The target is the ESX-1 secretion-associated protein from Mycobacteriaceae; the sequence shown may be one domain of it.

Target sequence: MGTSGSVAIAPEDALKICDNLQNDTDTMRQALGRIGNTIGDLQAHSYISDTMDAFQGKFESESSPQLLKVLNRADAAVAGTREVIRVQLERQASGAQAVQRA

Starting binder sequence: DDDDDEEFEEAFEEALELLESSDLDEEFKEERLAFLAAARHAFKLAKLLIKFLRENGFNEEVVEEIKKEFIQLLGEFAQFVKEFRKARQ

Co-folded model of the target and the binder:
Amino acid sequence: MGTSGSVAIAPEDALKICDNLQNDTDTMRQALGRIGNTIGDLQAHSYISDTMDAFQGKFESESSPQLLKVLNRADAAVAGTREVIRVQLERQASGAQAVQRA
Amino acid sequence: DDDDDEEFEEAFEEALELLESSDLDEEFKEERLAFLAAARHAFKLAKLLIKFLRENGFNEEVVEEIKKEFIQLLGEFAQFVKEFRKARQ
């Protein structure tokens, strides 16, 4: 006995989506860290070359920081969005409680 | 919005093809595949969050911007894979 043909996303589910988005940015950040460690291990254990030295320098000074900037902006956007949802839910709950107390 | 979906999928497929066609060891590929998988999942979640914000009258512009930045992120990651392949040669 549905009243709509599409399923609206509940606010609690939207907060879970925010959590899962942050988990994804954390996963990407951790992957970048492991990639950096792998590059360092190649320099130390496998083969030292001027080409790999130049690449490691570029990764550390340019590539990784650029990717991290995107991830950090995403984290900030998720945090702001979570707060917007929480404030709206608190206003709805406070209005409902005020009616019940009256 | 549909244009962003197509653009993301094209960037994702390009990055995936660069990684899969490389002669990198499987250990090195796994870390980069985890990055791509997380990016794809994050893009999908951003779309759902935008739908929620729009349907409930919230401002979705910041999440729209982040969704578009995930496309840029894939482009930058693809360039990283290309440069890593050259450095290994």
């Amino acid at each position: 006995m549905g009243t709509s043909g599409s399923v609206a996303i509940a606010p609690e589910d939207a907060l879970k989506i925010c959590d899962n988005l942050q988990n994804d940015t954390d996963t990407m950040r951790q992957a970048l860290g492991r990639i950096g460690n792998t590059i360092g291990d190649l320099q130390a254990h496998s083969y030292i070359s001027d080409t790999m030295d130049a690449f490691q320098g570029k990764f550390e000074s340019e590539s990784s920081p650029q990717l991290l900037k995107v991830l950090n902006r995403a984290d900030a956007a998720v945090a702001g969005t979570r707060e917007v949802i929480r404030v709206q839910l608190e206003r709805q709950a406070s209005g409902a409680q005020a009616v019940q107390r009256a | 919005d549909d244009d962003d979906d197509e653009e993301f999928e094209e960037a994702f497929e390009e990055a995936l093809e660069l990684l899969e066609s490389s002669d990198l060891d499987e250990e090195f590929k796994e870390e980069r595949l985890a990055f791509l998988a997380a990016a794809r999942h994050a893009f999908k979640l951003a779309k759902l969050l935008i739908k929620f914000l729009r349907e409930n009258g919230f401002n979705e512009e910041v999440v729209e911007e982040i969704k578009k930045e995930f496309i840029q992120l894939l482009g930058e990651f693809a360039q990283f894979v290309k440069e890593f392949r050259k450095a290994r040669q």

Every structure and every binding effect described here comes from a model's prediction, and none should be taken as an experimental finding.

## Variant 1: positions 51, 62 and 83

The starting binder is the first working design. The edits are Lys51→Glu + Val62→Ala + Glu83→Met. On binder helix 2, Lys51 lies against target Ile9. On helix 3, Val62 touches target Ala77, while Glu83 rests on Phe55 and Lys58 and forms a salt bridge with Lys58.

The variant scores far below the working design in silico, so the starting binder stands. The modelled pose shifts: Glu51 finds no stable partner, Ala62 moves to target Val84, and Met83 meets Ser63. One likely cost is the lost charge pairing with Lys58, which methionine cannot replace, but the three edits cannot be separated.

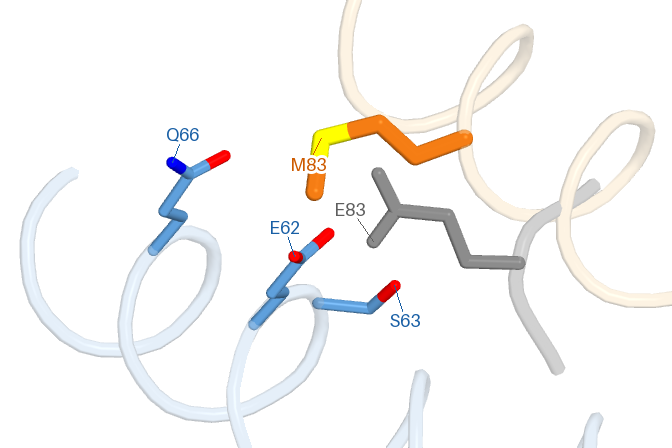
Close-up of Glu83→Met, with the old binder laid onto the new pose, near target Glu62, Ser63 and Gln66; the old side chain is gray, the new one orange and the target's residues blue. The close-ups each come from a single predicted structure, whose polar contacts are dashed; the text goes by what most predictions agree on, which may be fewer bonds.

## Variant 2: positions 31, 32 and 35

Three neighbours on helix 2 change: Glu31→Phe + Arg32→Val + Phe35→Ile. Glu31 sits against target Arg34 and hydrogen-bonds to Thr38. Arg32 lies along Ile35, and Phe35 fills a nonpolar patch made by Met28, Ala31 and Leu32.

Predicted affinity decreases sharply, and the working design is unchanged. The model offers no dependable placement for the new side chains, so their contacts cannot be read. Swapping Glu31 for phenylalanine does remove a negative charge beside the positive Arg34, which may contribute.

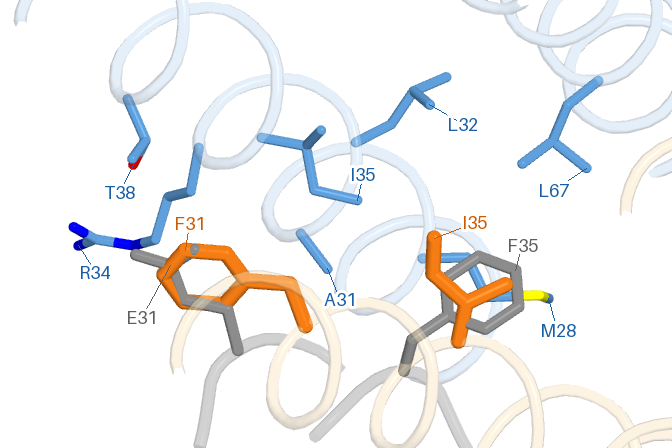
Close-up of Phe35→Ile and Glu31→Phe near target Met28, Ala31, Leu32, Arg34, Ile35, Thr38 and Leu67.

## Variant 3: positions 28 and 66

The edits are Phe28→Tyr + Ile66→Asn. Phe28, on helix 2, rests on target Thr38 and Leu42. Ile66, on helix 3, nestles against Arg73, Ala74 and Ala77.

This variant underperforms in silico by a large margin, and neither edit is kept. Again the predicted pose is too uncertain to give new contacts. Asparagine is polar where isoleucine had met two alanines, a plausible penalty, though the share owed to Tyr28 is unknown.

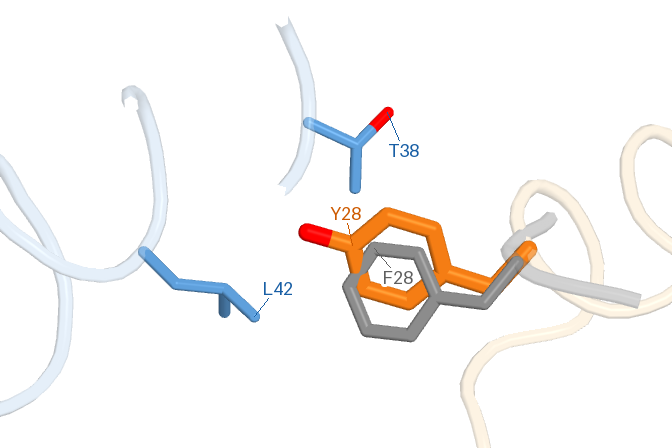
Close-up of Phe28→Tyr, with the variant laid onto the earlier design's pose, near target Thr38 and Leu42.

## Variant 4: positions 31 and 84

Here Glu31→Phe returns, now with Phe84→Val. In the working design, Glu31 still contacts Arg34 and hydrogen-bonds to Thr38. Phe84, on helix 3, spans target Leu42, Met52 and Phe55.

The variant scores far below the working design, which remains the starting binder. No reliable arrangement emerges for either new residue. Valine is much smaller than phenylalanine and probably covers less of the nonpolar surface around Leu42, Met52 and Phe55, but Phe31 may be equally to blame.

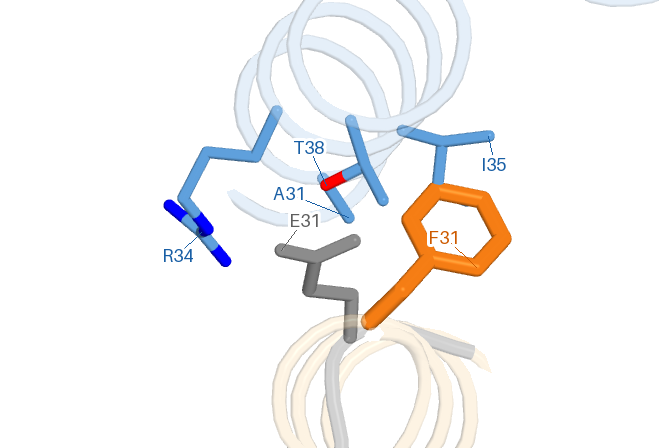
Close-up of Glu31→Phe, with the variant laid onto the earlier design's pose, near target Ala31, Arg34, Ile35 and Thr38.

## Variant 5: positions 69 and 76

Two helix 3 glutamates are shortened: Glu69→Asp + Glu76→Asp. Glu69 forms a salt bridge with target Arg73, whereas Glu76 only grazes Gln66 and Leu67.

Predicted affinity decreases strongly, and both edits are dropped. Both changes preserve the negative charge and only shorten the side chain, so a drop this large is surprising. With no trustworthy pose for the variant, the contacts leave it unexplained.

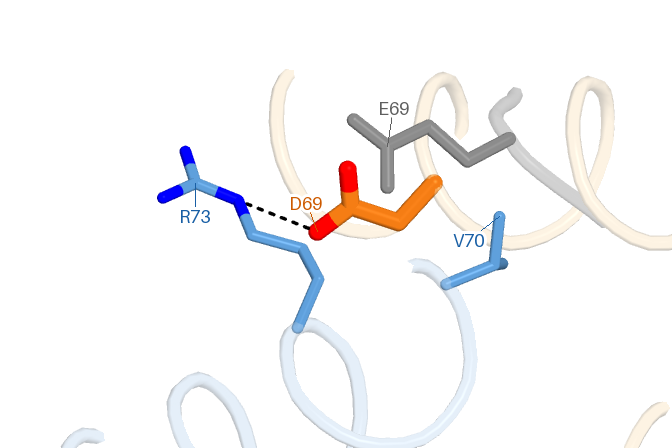
Close-up of Glu69→Asp near target Val70 and Arg73.

## Variant 6: positions 32 and 69

The edits are Arg32→Met + Glu69→Asp, the second now in a different pairing. Arg32 lies against target Ile35, and Glu69 holds its salt bridge with Arg73.

This variant clearly outperforms the starting binder in silico and becomes the working design. Met32 still covers Ile35, and Asp69 keeps the salt bridge while also touching Val70. Elsewhere, Phe28 gains Ile35 and Phe70 gains Met28. A nonpolar methionine probably suits Ile35 better than a charged arginine does. Since Asp69 is also present here, it cannot by itself account for the previous variant's collapse.

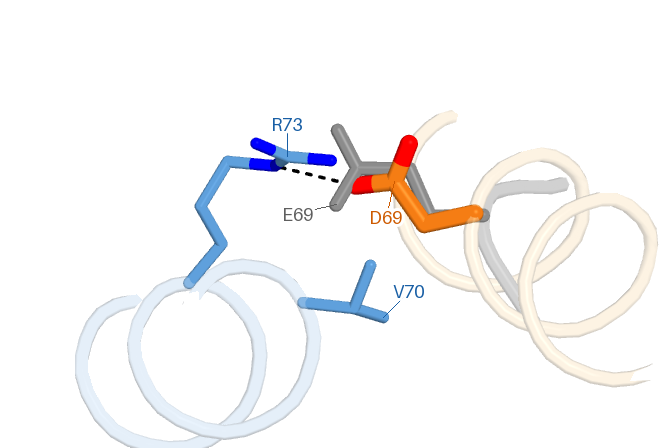
Close-up of Glu69→Asp near target Val70 and Arg73.

## Variant 7: positions 38 and 84

Ala38→Trp + Phe84→Val are tested on the new working design. Ala38, on helix 2, makes a small contact with target Thr27. Phe84 covers Leu42, Met52 and Phe55.

The variant scores far below the working design, so Ala38 and Phe84 stay. Trp38 reaches Asp24, Thr27 and Met28, yet this wider contact brings no overall predicted gain. Val84 keeps only Phe55, and Ile66 loses Ala74. The smaller side chain at 84 may explain part of the drop; Trp38 cannot be cleared.

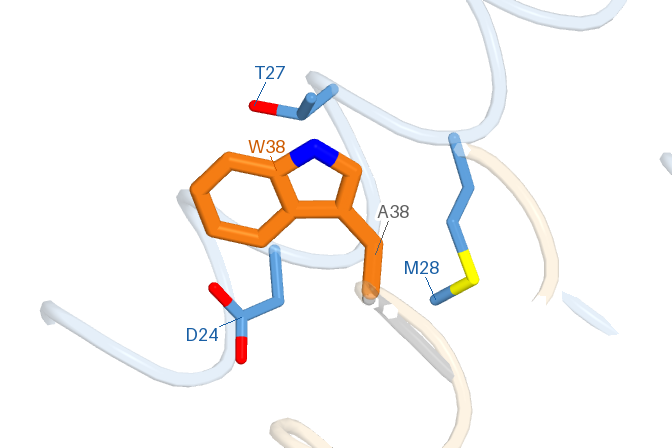
Close-up of Ala38→Trp near target Asp24, Thr27 and Met28.

## Variant 8: positions 38 and 73

The edits are Ala38→Gln + Leu73→Glu. Ala38 touches target Thr27, and Leu73, on helix 3, sits among Leu67, Val70 and Leu71.

In silico the variant falls far short of the working design, which does not change. Gln38 gains a hydrogen bond to Asp24 and contacts with Thr27 and Met28. Glu73 still lies against Leu67 and Val70 but loses Leu71, and several other binder residues lose contacts. Placing a negative charge among nonpolar side chains is the likelier fault, though the pairing leaves this unproven.

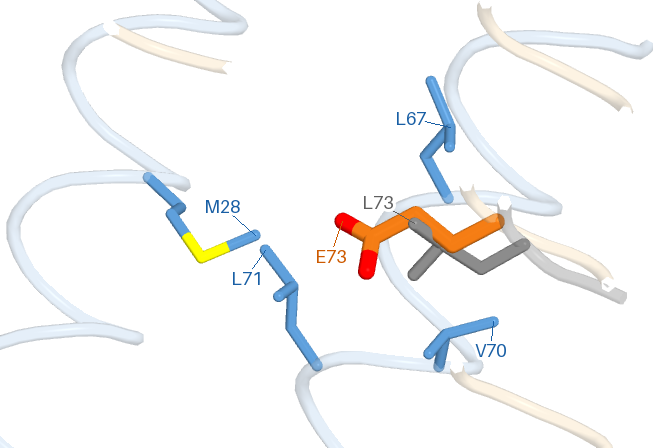
Close-up of Leu73→Glu near target Met28, Leu67, Val70 and Leu71.

## Variant 9: positions 35, 58 and 80

Three phenylalanines change: Phe35→Ile + Phe58→Ile + Phe80→Gln. Phe35 contacts target Met28, Ala31 and Leu32. Phe58, in the loop between helices 2 and 3, leans on Val84. Phe80, on helix 3, meets Ile35, Ile39, Phe55 and Phe59.

Predicted affinity decreases greatly, and all three phenylalanines are retained. The variant has no dependable modelled pose. Glutamine's polar group is a poor match for the nonpolar surroundings of Phe80, a reasonable but unisolated explanation.

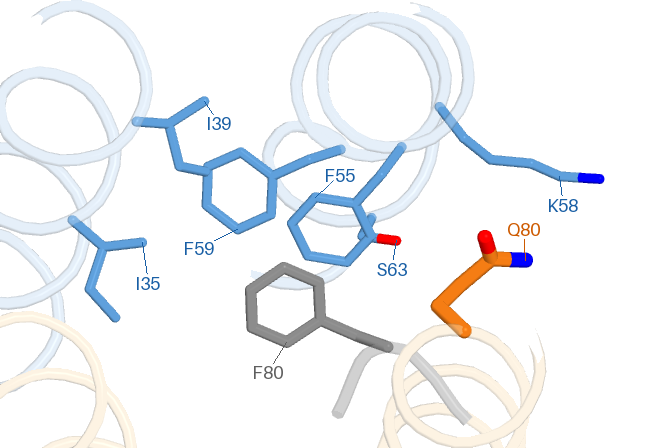
Close-up of Phe80→Gln near target Ile35, Ile39, Phe55, Lys58, Phe59 and Ser63.

## Variant 10: positions 31 and 38

Glu31→Asp + Ala38→His both fall on helix 2. Glu31 contacts target Arg34 and hydrogen-bonds to Thr38, while Ala38 touches only Thr27.

The variant plainly scores above the working design and replaces it. Asp31 now forms a salt bridge with Arg34 and touches Ile35, giving up the Thr38 hydrogen bond. His38 hydrogen-bonds to Asp24 and also contacts Thr27 and Met28. Better polar and charge pairing is a plausible source of the gain. The bond to Asp24 is no guarantee, however: Gln38 made one too, in a variant that also carried Leu73→Glu and did far worse.

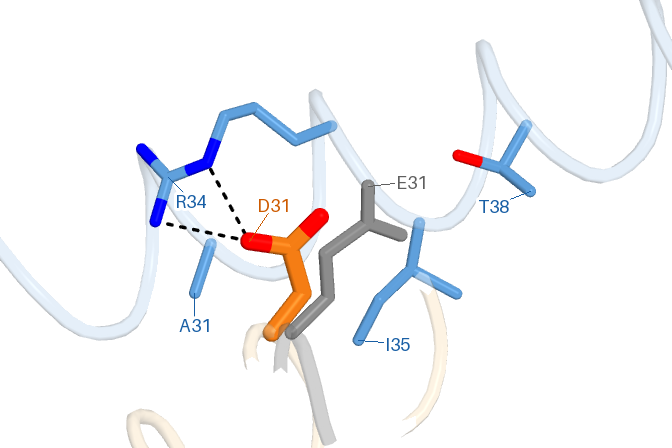
Close-up of Glu31→Asp near target Ala31, Arg34, Ile35 and Thr38.

## Variant 11: positions 38, 41 and 69

The edits are His38→Asn + His41→Glu + Asp69→Glu. His38 and His41, both on helix 2, each hydrogen-bond to target Asp24; His38 also touches Thr27 and Met28. Asp69 pairs with Arg73 and contacts Val70.

This variant underperforms in silico by a wide margin, leaving the working design intact. The new side chains cannot be placed with confidence. Glu41 would bring a negative charge near the negative Asp24, so repulsion is a fair suspicion, but not an isolated cause.

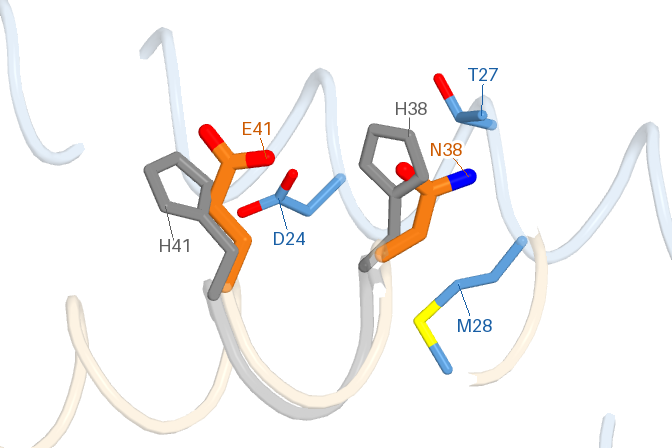
Close-up of His38→Asn and His41→Glu, with the variant laid onto the earlier design's pose, near target Asp24, Thr27 and Met28.

## Variant 12: positions 41, 45 and 80

His41→Asn + Leu45→Ser + Phe80→Val are made together. His41 hydrogen-bonds to target Asp24. Leu45, also on helix 2, touches Ile17, Asn20 and Leu21. Phe80 contacts Ile35, Ile39, Phe55 and Phe59.

Predicted affinity increases clearly, and the variant becomes the working design. Yet the new residues touch less: Asn41 has only a faint contact with Asp24, Ser45 keeps Leu21 alone, and Val80 keeps Phe55 and Phe59. The backbone hydrogen bond from Ala42 to Asp24 also disappears. Small gains at Phe35, Glu76 and Phe77 hardly account for the improvement, so the contacts leave it largely unexplained.

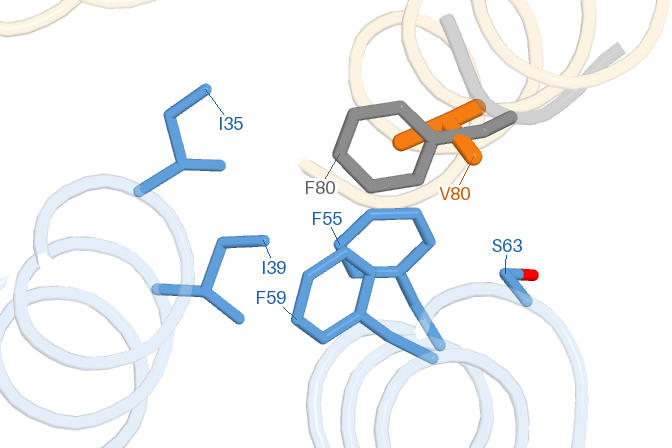
Close-up of Phe80→Val near target Ile35, Ile39, Phe55, Phe59 and Ser63.

## Variant 13: positions 55 and 69

The edits are Glu55→Ala + Asp69→Ser. On helix 2, the Glu55 side chain hydrogen-bonds to the backbone of target Ile9 and touches Ala8. Asp69 has its salt bridge with Arg73 and its contact with Val70.

The variant scores level with the working design, and neither edit is carried forward. Ala55 has no lasting contact, and Ser69 retains only Val70. Losing both polar interactions without a predicted penalty suggests that neither contributes much here, unless one edit offsets the other.

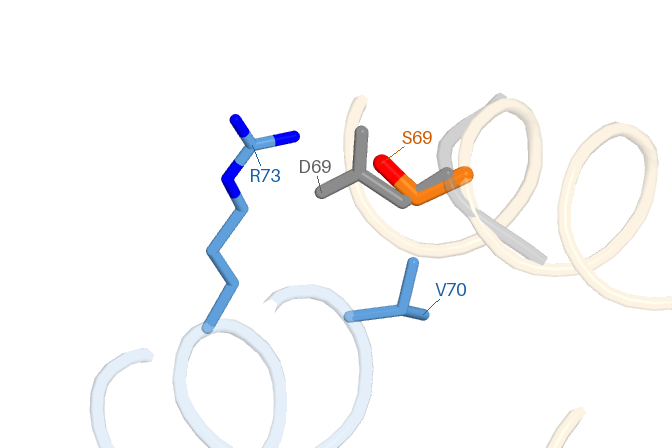
Close-up of Asp69→Ser near target Val70 and Arg73.

## Variant 14: positions 58 and 66

Phe58→Glu is paired with Ile66→Val. In the loop, Phe58 now spans target Val84, Val87, Gln88 and Arg91. Ile66 contacts Arg73, Ala74 and Ala77.

Predicted affinity is essentially unchanged, and the working design stays in place. Glu58 keeps Val84 and gains a hydrogen bond to Gln88, while Val66 keeps only Ala74. The new polar interaction may compensate for the lost nonpolar contact.

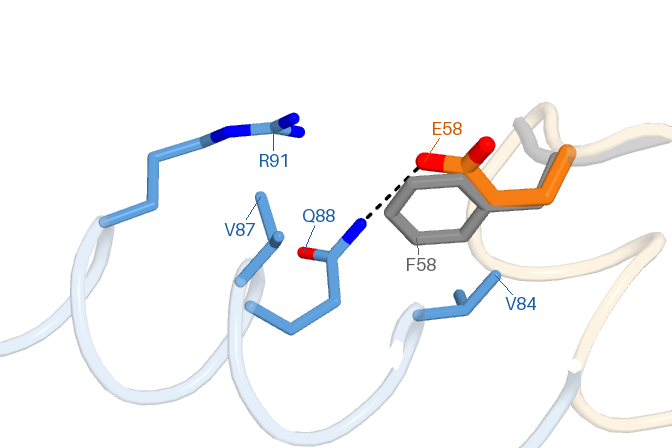
Close-up of Phe58→Glu near target Val84, Val87, Gln88 and Arg91.

## Variant 15: positions 35, 77 and 83

The edits are Phe35→Lys + Phe77→Met + Glu83→Lys. Phe35 sits against target Met28, Leu32 and Leu67. Phe77, on helix 3, meets Ile35, and Glu83 forms its salt bridge with Lys58.

The variant scores far below the working design, and all three edits are discarded. No reliable new contacts can be described. Lys35 would put a positive charge into a nonpolar patch, a likely contributor among three simultaneous changes.

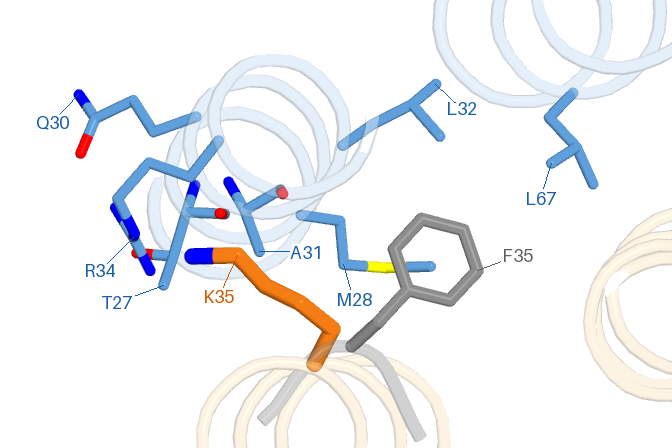
Close-up of Phe35→Lys, with the variant laid onto the earlier design's pose, near target Thr27, Met28, Gln30, Ala31, Leu32, Arg34 and Leu67.

## Variant 16: positions 52 and 66

Phe52→Tyr joins Ile66→Val. Phe52, on helix 2, contacts target Ile9, Pro11, Ala14, Ile85 and Gln88. Ile66 again covers Arg73, Ala74 and Ala77.

In silico the variant matches the working design, which is kept. Tyr52 loses Gln88 but retains its other partners, and Val66 loses only Ala77. Both replacements largely preserve the original size and nonpolar character, which fits the lack of change.

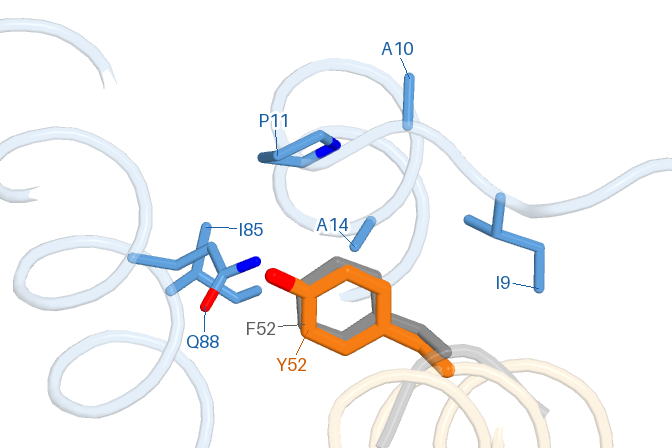
Close-up of Phe52→Tyr near target Ile9, Ala10, Pro11, Ala14, Ile85 and Gln88.

## The final design

The best design is the working design set by variant 12. It carries Glu31→Asp, Arg32→Met, Ala38→His, His41→Asn, Leu45→Ser, Glu69→Asp and Phe80→Val, and its predicted affinity is far above that of the starting binder.

Final binder sequence: DDDDDEEFEEAFEEALELLESSDLDEEFKEDMLAFLAHARNAFKSAKLLIKFLRENGFNEEVVEEIKKDFIQLLGEFAQVVKEFRKARQ

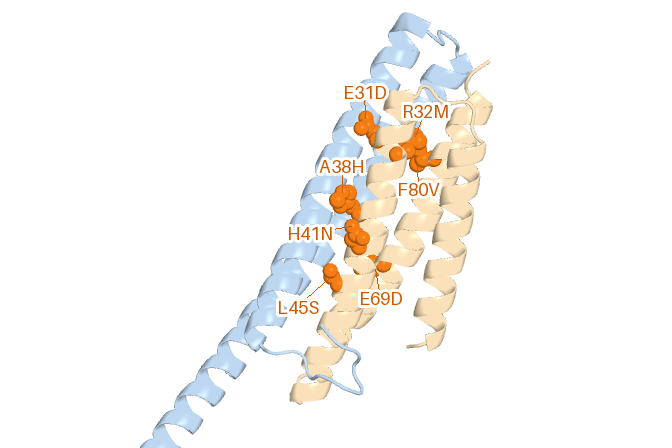
The whole final complex, with the target pale blue, the binder pale orange and the side chains that differ from the start shown as orange spheres.

## What this target wants from a binder

The predictions favor two binder helices that present a mostly nonpolar face, with charged and polar groups matched to particular target residues. On helix 2, Phe28, Met32, Phe35, Leu49 and Phe52 carry much of the modelled contact; on helix 3, Ile66, Phe70, Leu73 and Phe84 do. Leu49 and Phe70 were never varied, so their importance rests on contacts alone.

Position 35 appears to need a large nonpolar side chain, since isoleucine and lysine appear only in variants that do far worse. Keeping phenylalanine at 84 and leucine at 73 is likewise the safer choice. Position 66 accepts valine but may not accept asparagine, and position 52 accepts tyrosine. At 80, valine works in a successful combination, whereas glutamine appears in a failed one.

Charge matters most plausibly beside target Arg34, where an acid at 31 is favored over phenylalanine, and beside Lys58, where Glu83 is best kept. Near Asp24, histidine at 38 and asparagine at 41 belong to improved designs; a glutamate at 41 is best avoided. The polar contacts at 55 and 69 look dispensable, and the loop position 58 tolerates glutamate.

Most of these edits were tested in company, so the lessons are leanings rather than rules. More contact is also not a reliable guide: Trp38 adds contacts in a variant that does far worse, while variant 12 improves with smaller side chains at 45 and 80.